# Designing a nanobody against a Granulicella mallensis protein

The target is a condensation domain-containing protein from Granulicella mallensis.

Target sequence: MQQSAEKSIWIGMAAVKPRPGSETLSGSVSGAFVNVLTWASDSFEFREKAKELMDYLALDLIGVEDEEPLSERQKTGDMEPDITQIALEMKDNLRSIRYTTFHTWTETNA

Starting nanobody, numbered sequentially along the chain: DVQLQESGGGLVQAGGSLRLSCAASGSLSRLFLKGWWRQAPGKEREFVARIILSRYKELADSVKGRFTISIDSAENTLALQMNRLKPEDTAVYYCFAMGSKEYWGQGTQVTVSS

Predicted starting complex, target first:
């Protein structure tokens, strides 16, 4: 009997760079950090869905770290206010992949 | 808030090596980007090397193969190993870190004599 995978909302930090022509990040931005939220059963699925999201946004995914079930993150009490609202909206759509505010960096070589 | 302090600068002959260290007053593991920039007299500040998240390293083309960037988690320090130094590496080297805020060190002078 095959064991079914149980899914929950996961959160993780992604680092990305804009592709040429990306409308999500300005052309002067060298890269950004963003939290991704998605339903997943493990970190592998989380990373696959993070990649899917970034491809859709025309961003190159550098990597993902600190991915974990949102329930574990909530135990520390270290949550941005928009994460709570996003998670509530995700309860109605088990296939949604969401993200928070981008924190960007630039090359400062004027 | 995180405070950054560089050390290890100095005078060295071309072909020599130096190791820069950057001590942080708060956990480097909580910061998303850690790196080194440099500024030579009369020139604009330029990127040298950085670590994105915990392991994704990038180096400027001018230093690839000569410089290595690393983090010592136990000592909470960021390091830059500089080998085969050239006079054009002469600059003030700045430690930089980024999370929700940007943090800069005060700089350490590296002088490479011919």

Every structure and binding outcome here was predicted, and nothing was measured.

## CDR1 and CDR2

Y56V+E58Y was evaluated for its effect on binding, and the prediction was strongly unfavorable. In CDR2, Y56 had rested against the target's I62 and G63, while E58 formed a salt bridge with target K17. With both the ring and the charge removed, the nanobody could not be placed reliably.

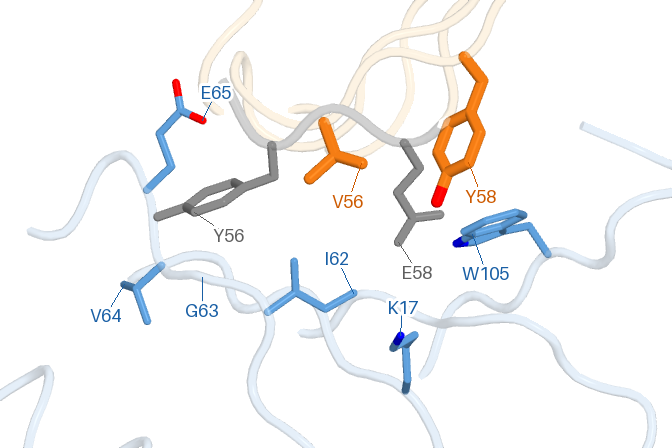
Y56V+E58Y near target K17, I62 and G63, with old side chains in gray, new ones in orange and target residues in blue. In every panel, a dashed line is a polar contact in that particular model; the text goes by what most predictions agree on, which may be fewer bonds.

The predicted binding verdict for F32Y+S100T was an improvement. In CDR1, Y32 kept phenylalanine's packing against target M13 and F33 and added a hydrogen bond to D66, while nearby R30 gained a salt bridge to the same aspartate. T100 in CDR3 only grazed the target. Tyrosine looks the likelier contributor, though neither replacement was tried alone. This design became the running best.

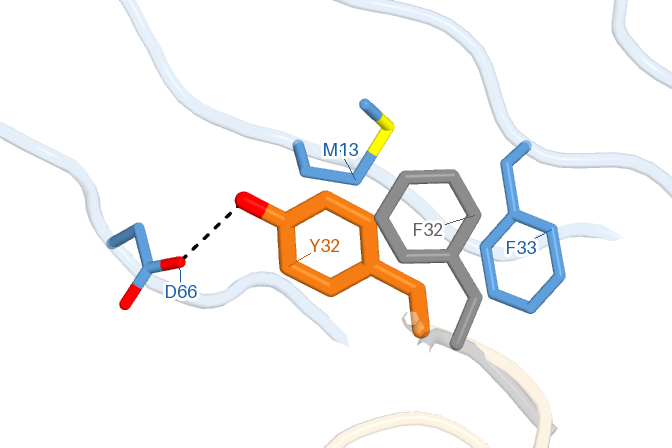
F32Y beside target M13, F33 and D66.

The expected effect of Y32L+R50T on affinity was severely detrimental. Leucine lacks the ring and hydroxyl that Y32 had presented to the target, and threonine cannot reproduce the salt bridge from CDR2's R50 to target E107. No dependable binding arrangement emerged.

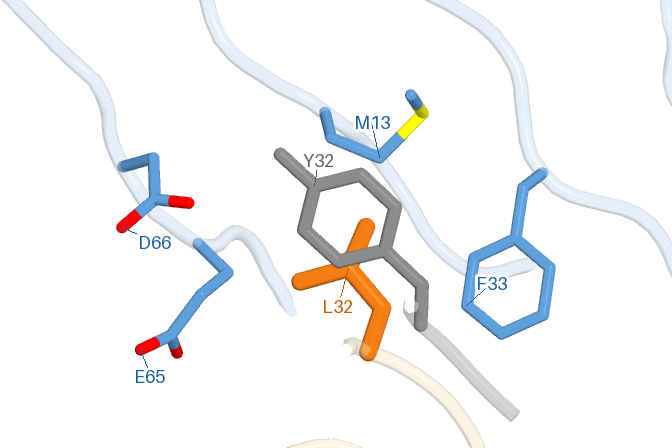
Y32L with target M13, F33, E65 and D66.

For R30Y+Y56T, the computed call was unfavorable. R30 had formed salt bridges with the target's acidic D66, E68 and D78, whereas the uncharged tyrosine just brushed D66. The smaller T56 held on to target I62 but lost G63. Either loss could have mattered.

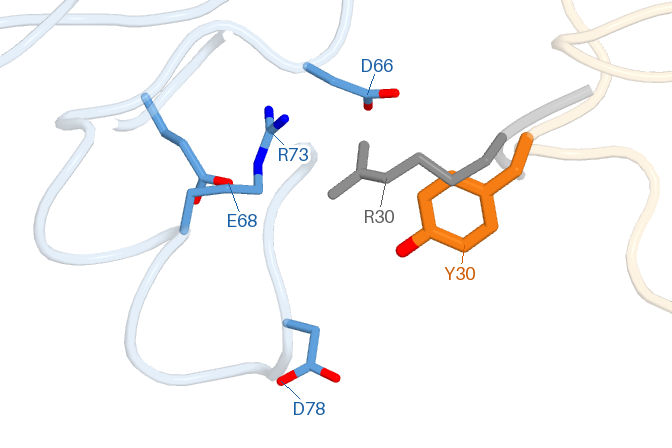
R30Y among target D66, E68, R73 and D78.

With R50S, predicted binding held about steady. Serine gave up the salt bridge to target E107, but framework residue F47 gained packing and a backbone hydrogen bond with that glutamate, perhaps compensating. The running best kept R50.

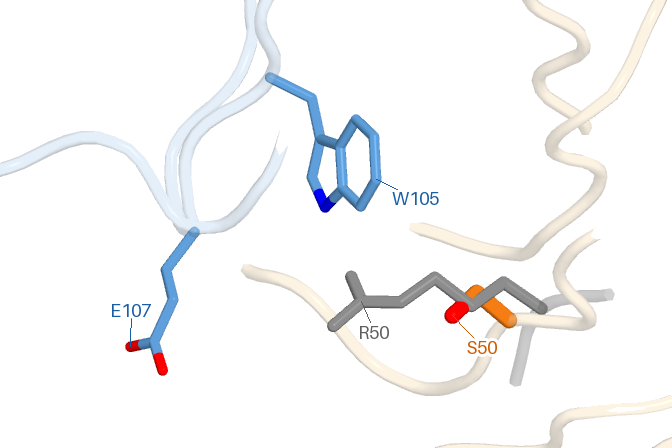
R50S near target W105 and E107.

L53R+S54Y was expected to be highly detrimental to affinity. In CDR2, L53 had lain against target A15, F33 and the G63 to E65 stretch, with S54 hydrogen bonding to E65. The variant had no convincing pose, plausibly because it put a charge on a largely nonpolar patch and a bulky ring in a small polar site.

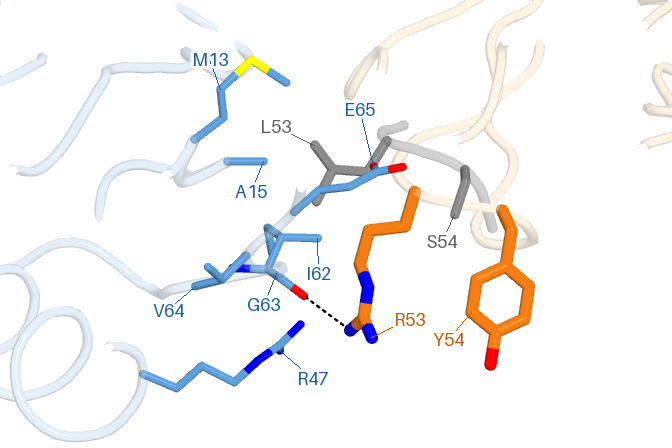
L53R+S54Y with target M13, A15 and I62 through E65.

Y32L+L33V drew a strongly unfavorable binding prediction. These CDR1 neighbors had both packed against target F33, with L33 also reaching W105. Shrinking them together may have left that aromatic surface poorly covered, and the complex could not be modelled with confidence.

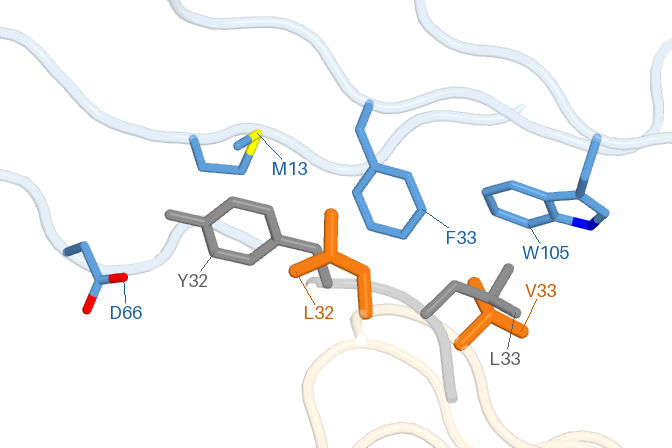
Y32L+L33V facing target M13, F33, D66 and W105.

Modelled binding worsened with R50K+E58W. Lysine preserved the salt bridge to target E107, but tryptophan made no lasting contact in place of E58's pairing with target K17. The binder's S54 also lost a hydrogen bond to target E65.

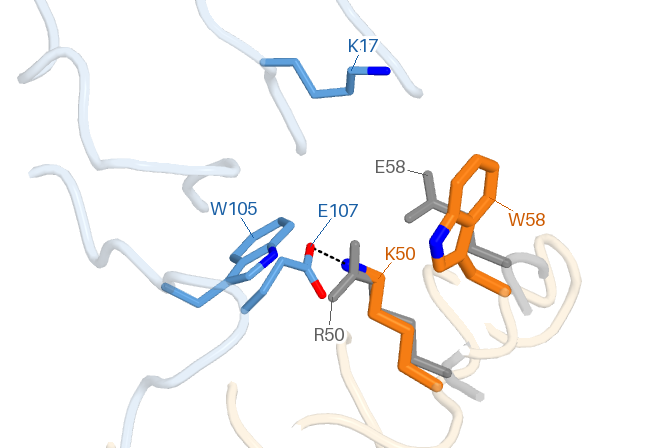
R50K+E58W near target K17, W105 and E107.

## The center of CDR2 and the target's strands

The predicted effect of I52L on affinity was beneficial. Isoleucine had touched target F33, I62 and W105, while leucine here touched only F33. Elsewhere, Y32 reached target H103, R50 hydrogen bonded to the backbone of A110, and R55 gained a backbone hydrogen bond with E65, although CDR1's polar links to D66 disappeared. Moving the side chain's branch point may have let the loops settle differently. L52 joined the running best.

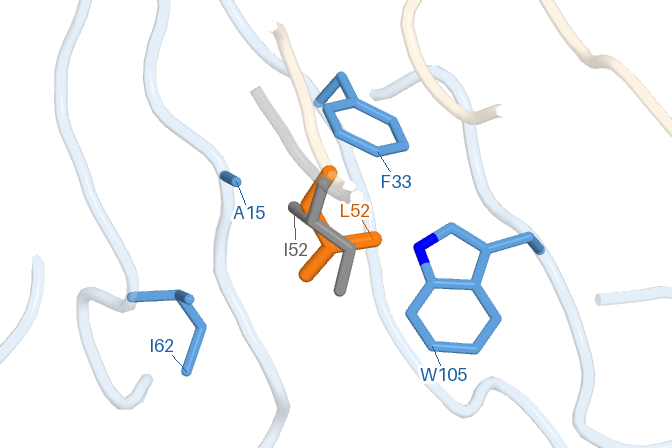
I52L with target A15, F33, I62 and W105.

For L53G+E58G, the binding call was predicted to be very unfavorable. Glycine at 53 only skimmed target M13 and E65, losing leucine's packing on A15 and F33, and glycine at 58 abandoned the K17 salt bridge. The nanobody shifted on the target, consistent with the loss of anchoring side chains.

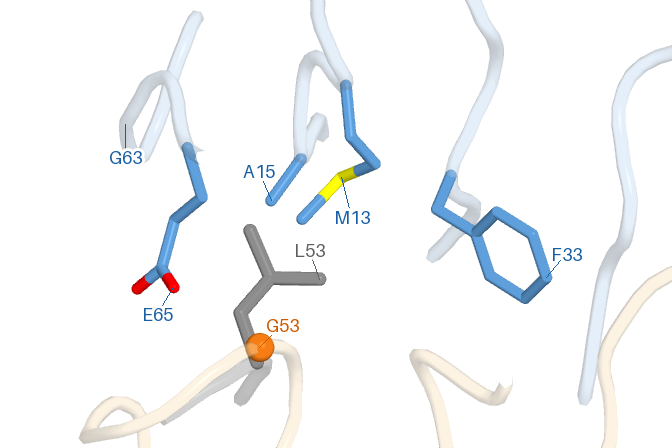
L53G beside target M13, A15, F33 and E65.

The computed verdict on R55F was weaker binding. In CDR2, R55 had held target E65 through packing, a salt bridge and a backbone hydrogen bond, while phenylalanine merely brushed I62. Pairing with E65 apparently outweighed arginine's closeness to the target's positively charged R47.

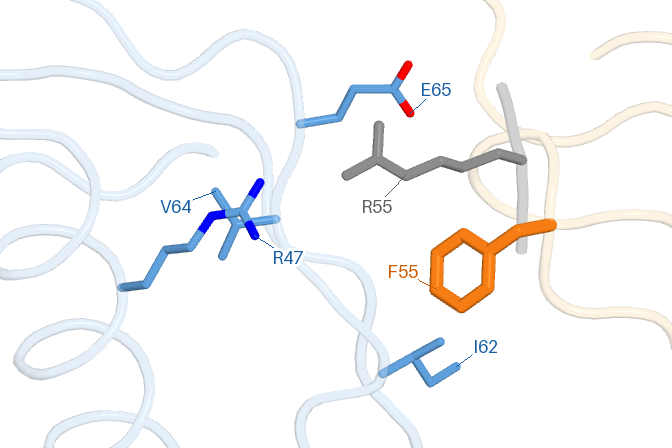
R55F near target R47, I62, V64 and E65.

## CDR3 and the neighboring loops

Y32R+E102D was predicted to be very detrimental to affinity. R32 still packed against target M13 and F33, and it hydrogen bonded to H103. In CDR3, D102 lost glutamate's faint touch on target N109. These modest changes do not readily explain so large a drop, though a charge may sit poorly beside M13 and F33.

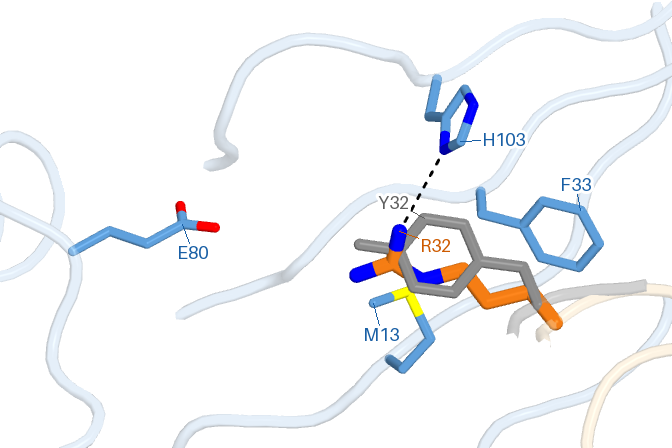
Y32R with target M13, F33, E80 and H103.

S54T+E102D received a favorable binding prediction. Threonine kept serine's hydrogen bonds to target E65 and added packing against it, presumably through its extra methyl group, while D102 hardly touched target N109. The contacts point to T54, without isolating it. Both replacements entered the running best, and E102D's presence here suggests that Y32R drove the previous design's drop.

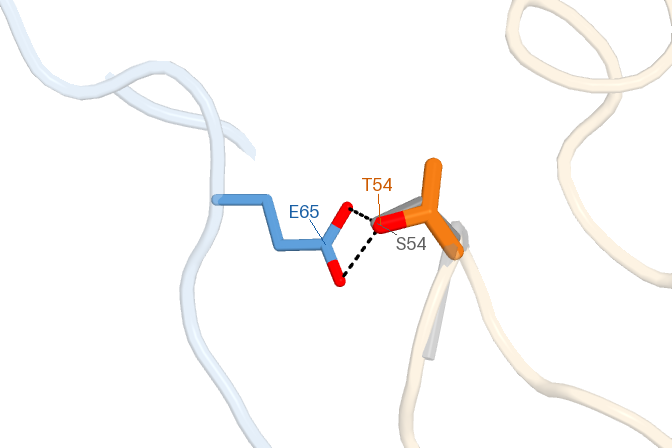
S54T beside target E65.

## Around the target's aromatic patch

The predicted verdict for R50K alone was weaker binding. Like arginine, lysine packed against target W105 and paired with E107, close to the positive K17. However, the binder's W37 and F96 both lost contact with target A110. Keeping the charge was evidently not enough to preserve the surrounding fit.

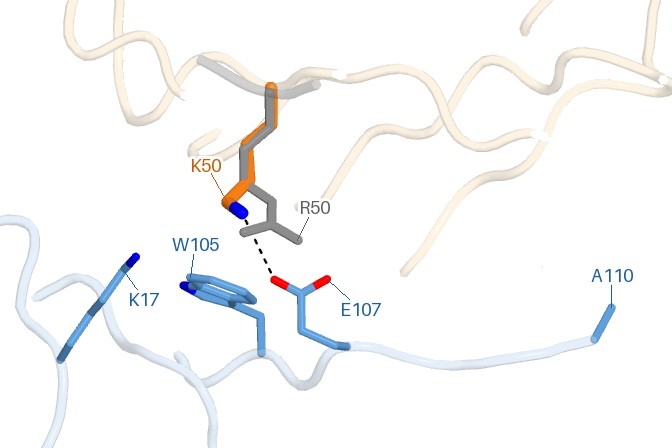
R50K among target K17, W105, E107 and A110.

The expected effect of R50H on affinity was sharply detrimental, and no reliable pose was found. Histidine is shorter than arginine and mostly uncharged. Since serine had been tolerated in an earlier design, losing the E107 salt bridge seems an incomplete explanation, and the ring itself may fit badly.

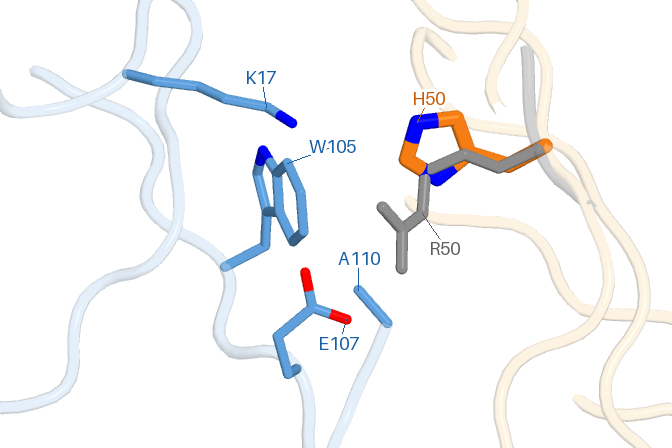
R50H laid onto the earlier design's pose, near target K17, W105, E107 and A110.

For R50Y+L52F, the computed binding call was strongly unfavorable. R50 had lain against target W105, and L52 by now nestled against A15, F33 and I62. Rigid rings at both positions may have crowded this surface, and the variant found no trustworthy placement.

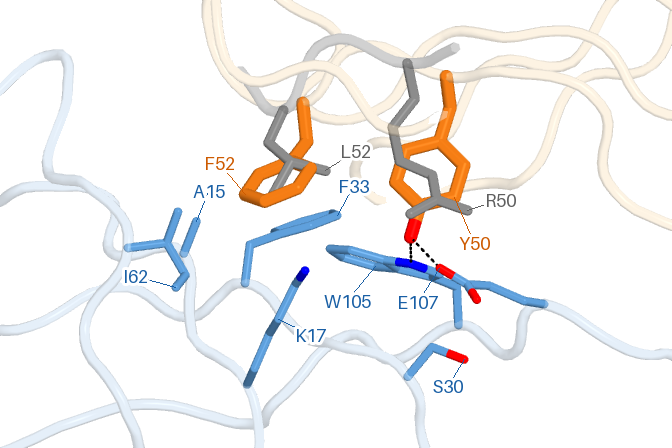
R50Y+L52F facing target A15, K17, F33, I62, W105 and E107.

Predicted binding stayed roughly steady with Y56F. Phenylalanine kept the packing on target I62, G63 and E65 but lost tyrosine's hydrogen bond to the V64 backbone, while Y32 gained one to target H103. The ring seems to matter more than its hydroxyl. The running best retained Y56.

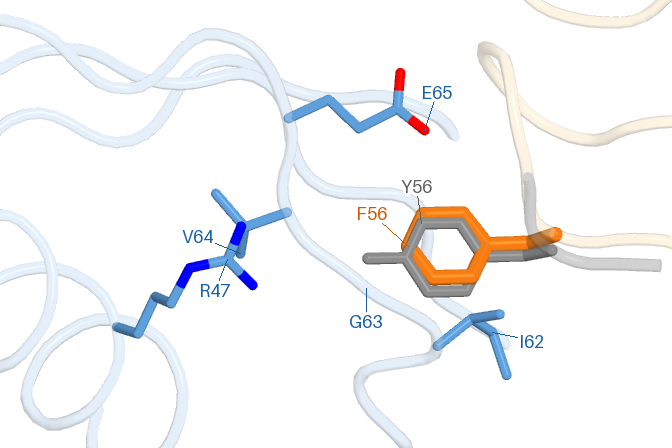
Y56F along target I62, G63, V64 and E65.

Y32M was expected to be detrimental to affinity. Methionine still met target F33 and H103 but lost M13, and the binder's W37 and F96 came away from target A110. A flexible chain probably covers this site less well than a flat ring.

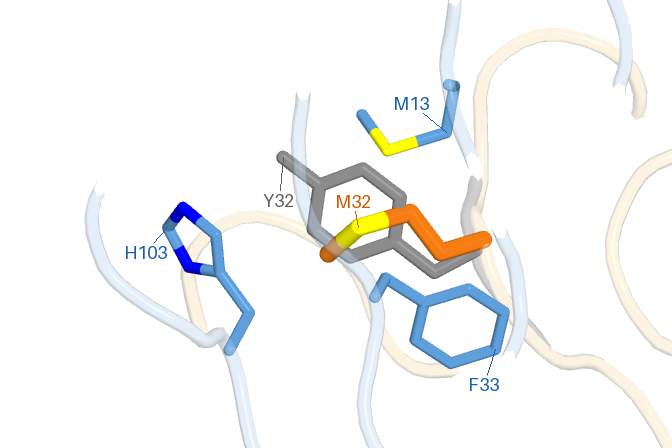
Y32M with target M13, F33 and H103.

## What this target wants

The best design carried F32Y, I52L, S54T, S100T and E102D. Its modelled interface was confident, and its predicted binding was far better than that of the starting nanobody.

Final sequence: DVQLQESGGGLVQAGGSLRLSCAASGSLSRLYLKGWWRQAPGKEREFVARILLTRYKELADSVKGRFTISIDSAENTLALQMNRLKPEDTAVYYCFAMGTKDYWGQGTQVTVSS

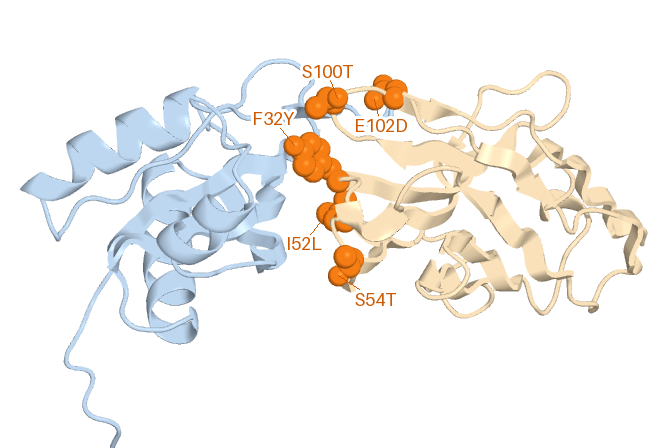
The final complex, with the target in pale blue, the binder in pale orange and side chains that differ from the start as orange spheres.

The predictions favor nonpolar cover for the target's M13, A15, F33 and W105, supplied by the binder's Y32, L33, L52, L53 and M98. Position 32 did best with an aromatic ring, and position 52 preferred leucine to isoleucine. At 56, either tyrosine or phenylalanine suited the target's I62 and G63.

Around that core, they favor a small hydroxyl-bearing residue at 54 and arginine at 55, both engaging target E65. Glutamate at 58 pairs with target K17, though it was never changed alone. Arginine at 50 suits target W105 and E107, with serine the only substitute that held level.

The predictions argue against lysine or a ring at 50, nonaromatic residues at 32, and phenylalanine at 55. On the less direct evidence of paired replacements, they also discourage shrinking 33, 53 or 56, placing a charge at 53, or adding a bulky ring at 52 or 54.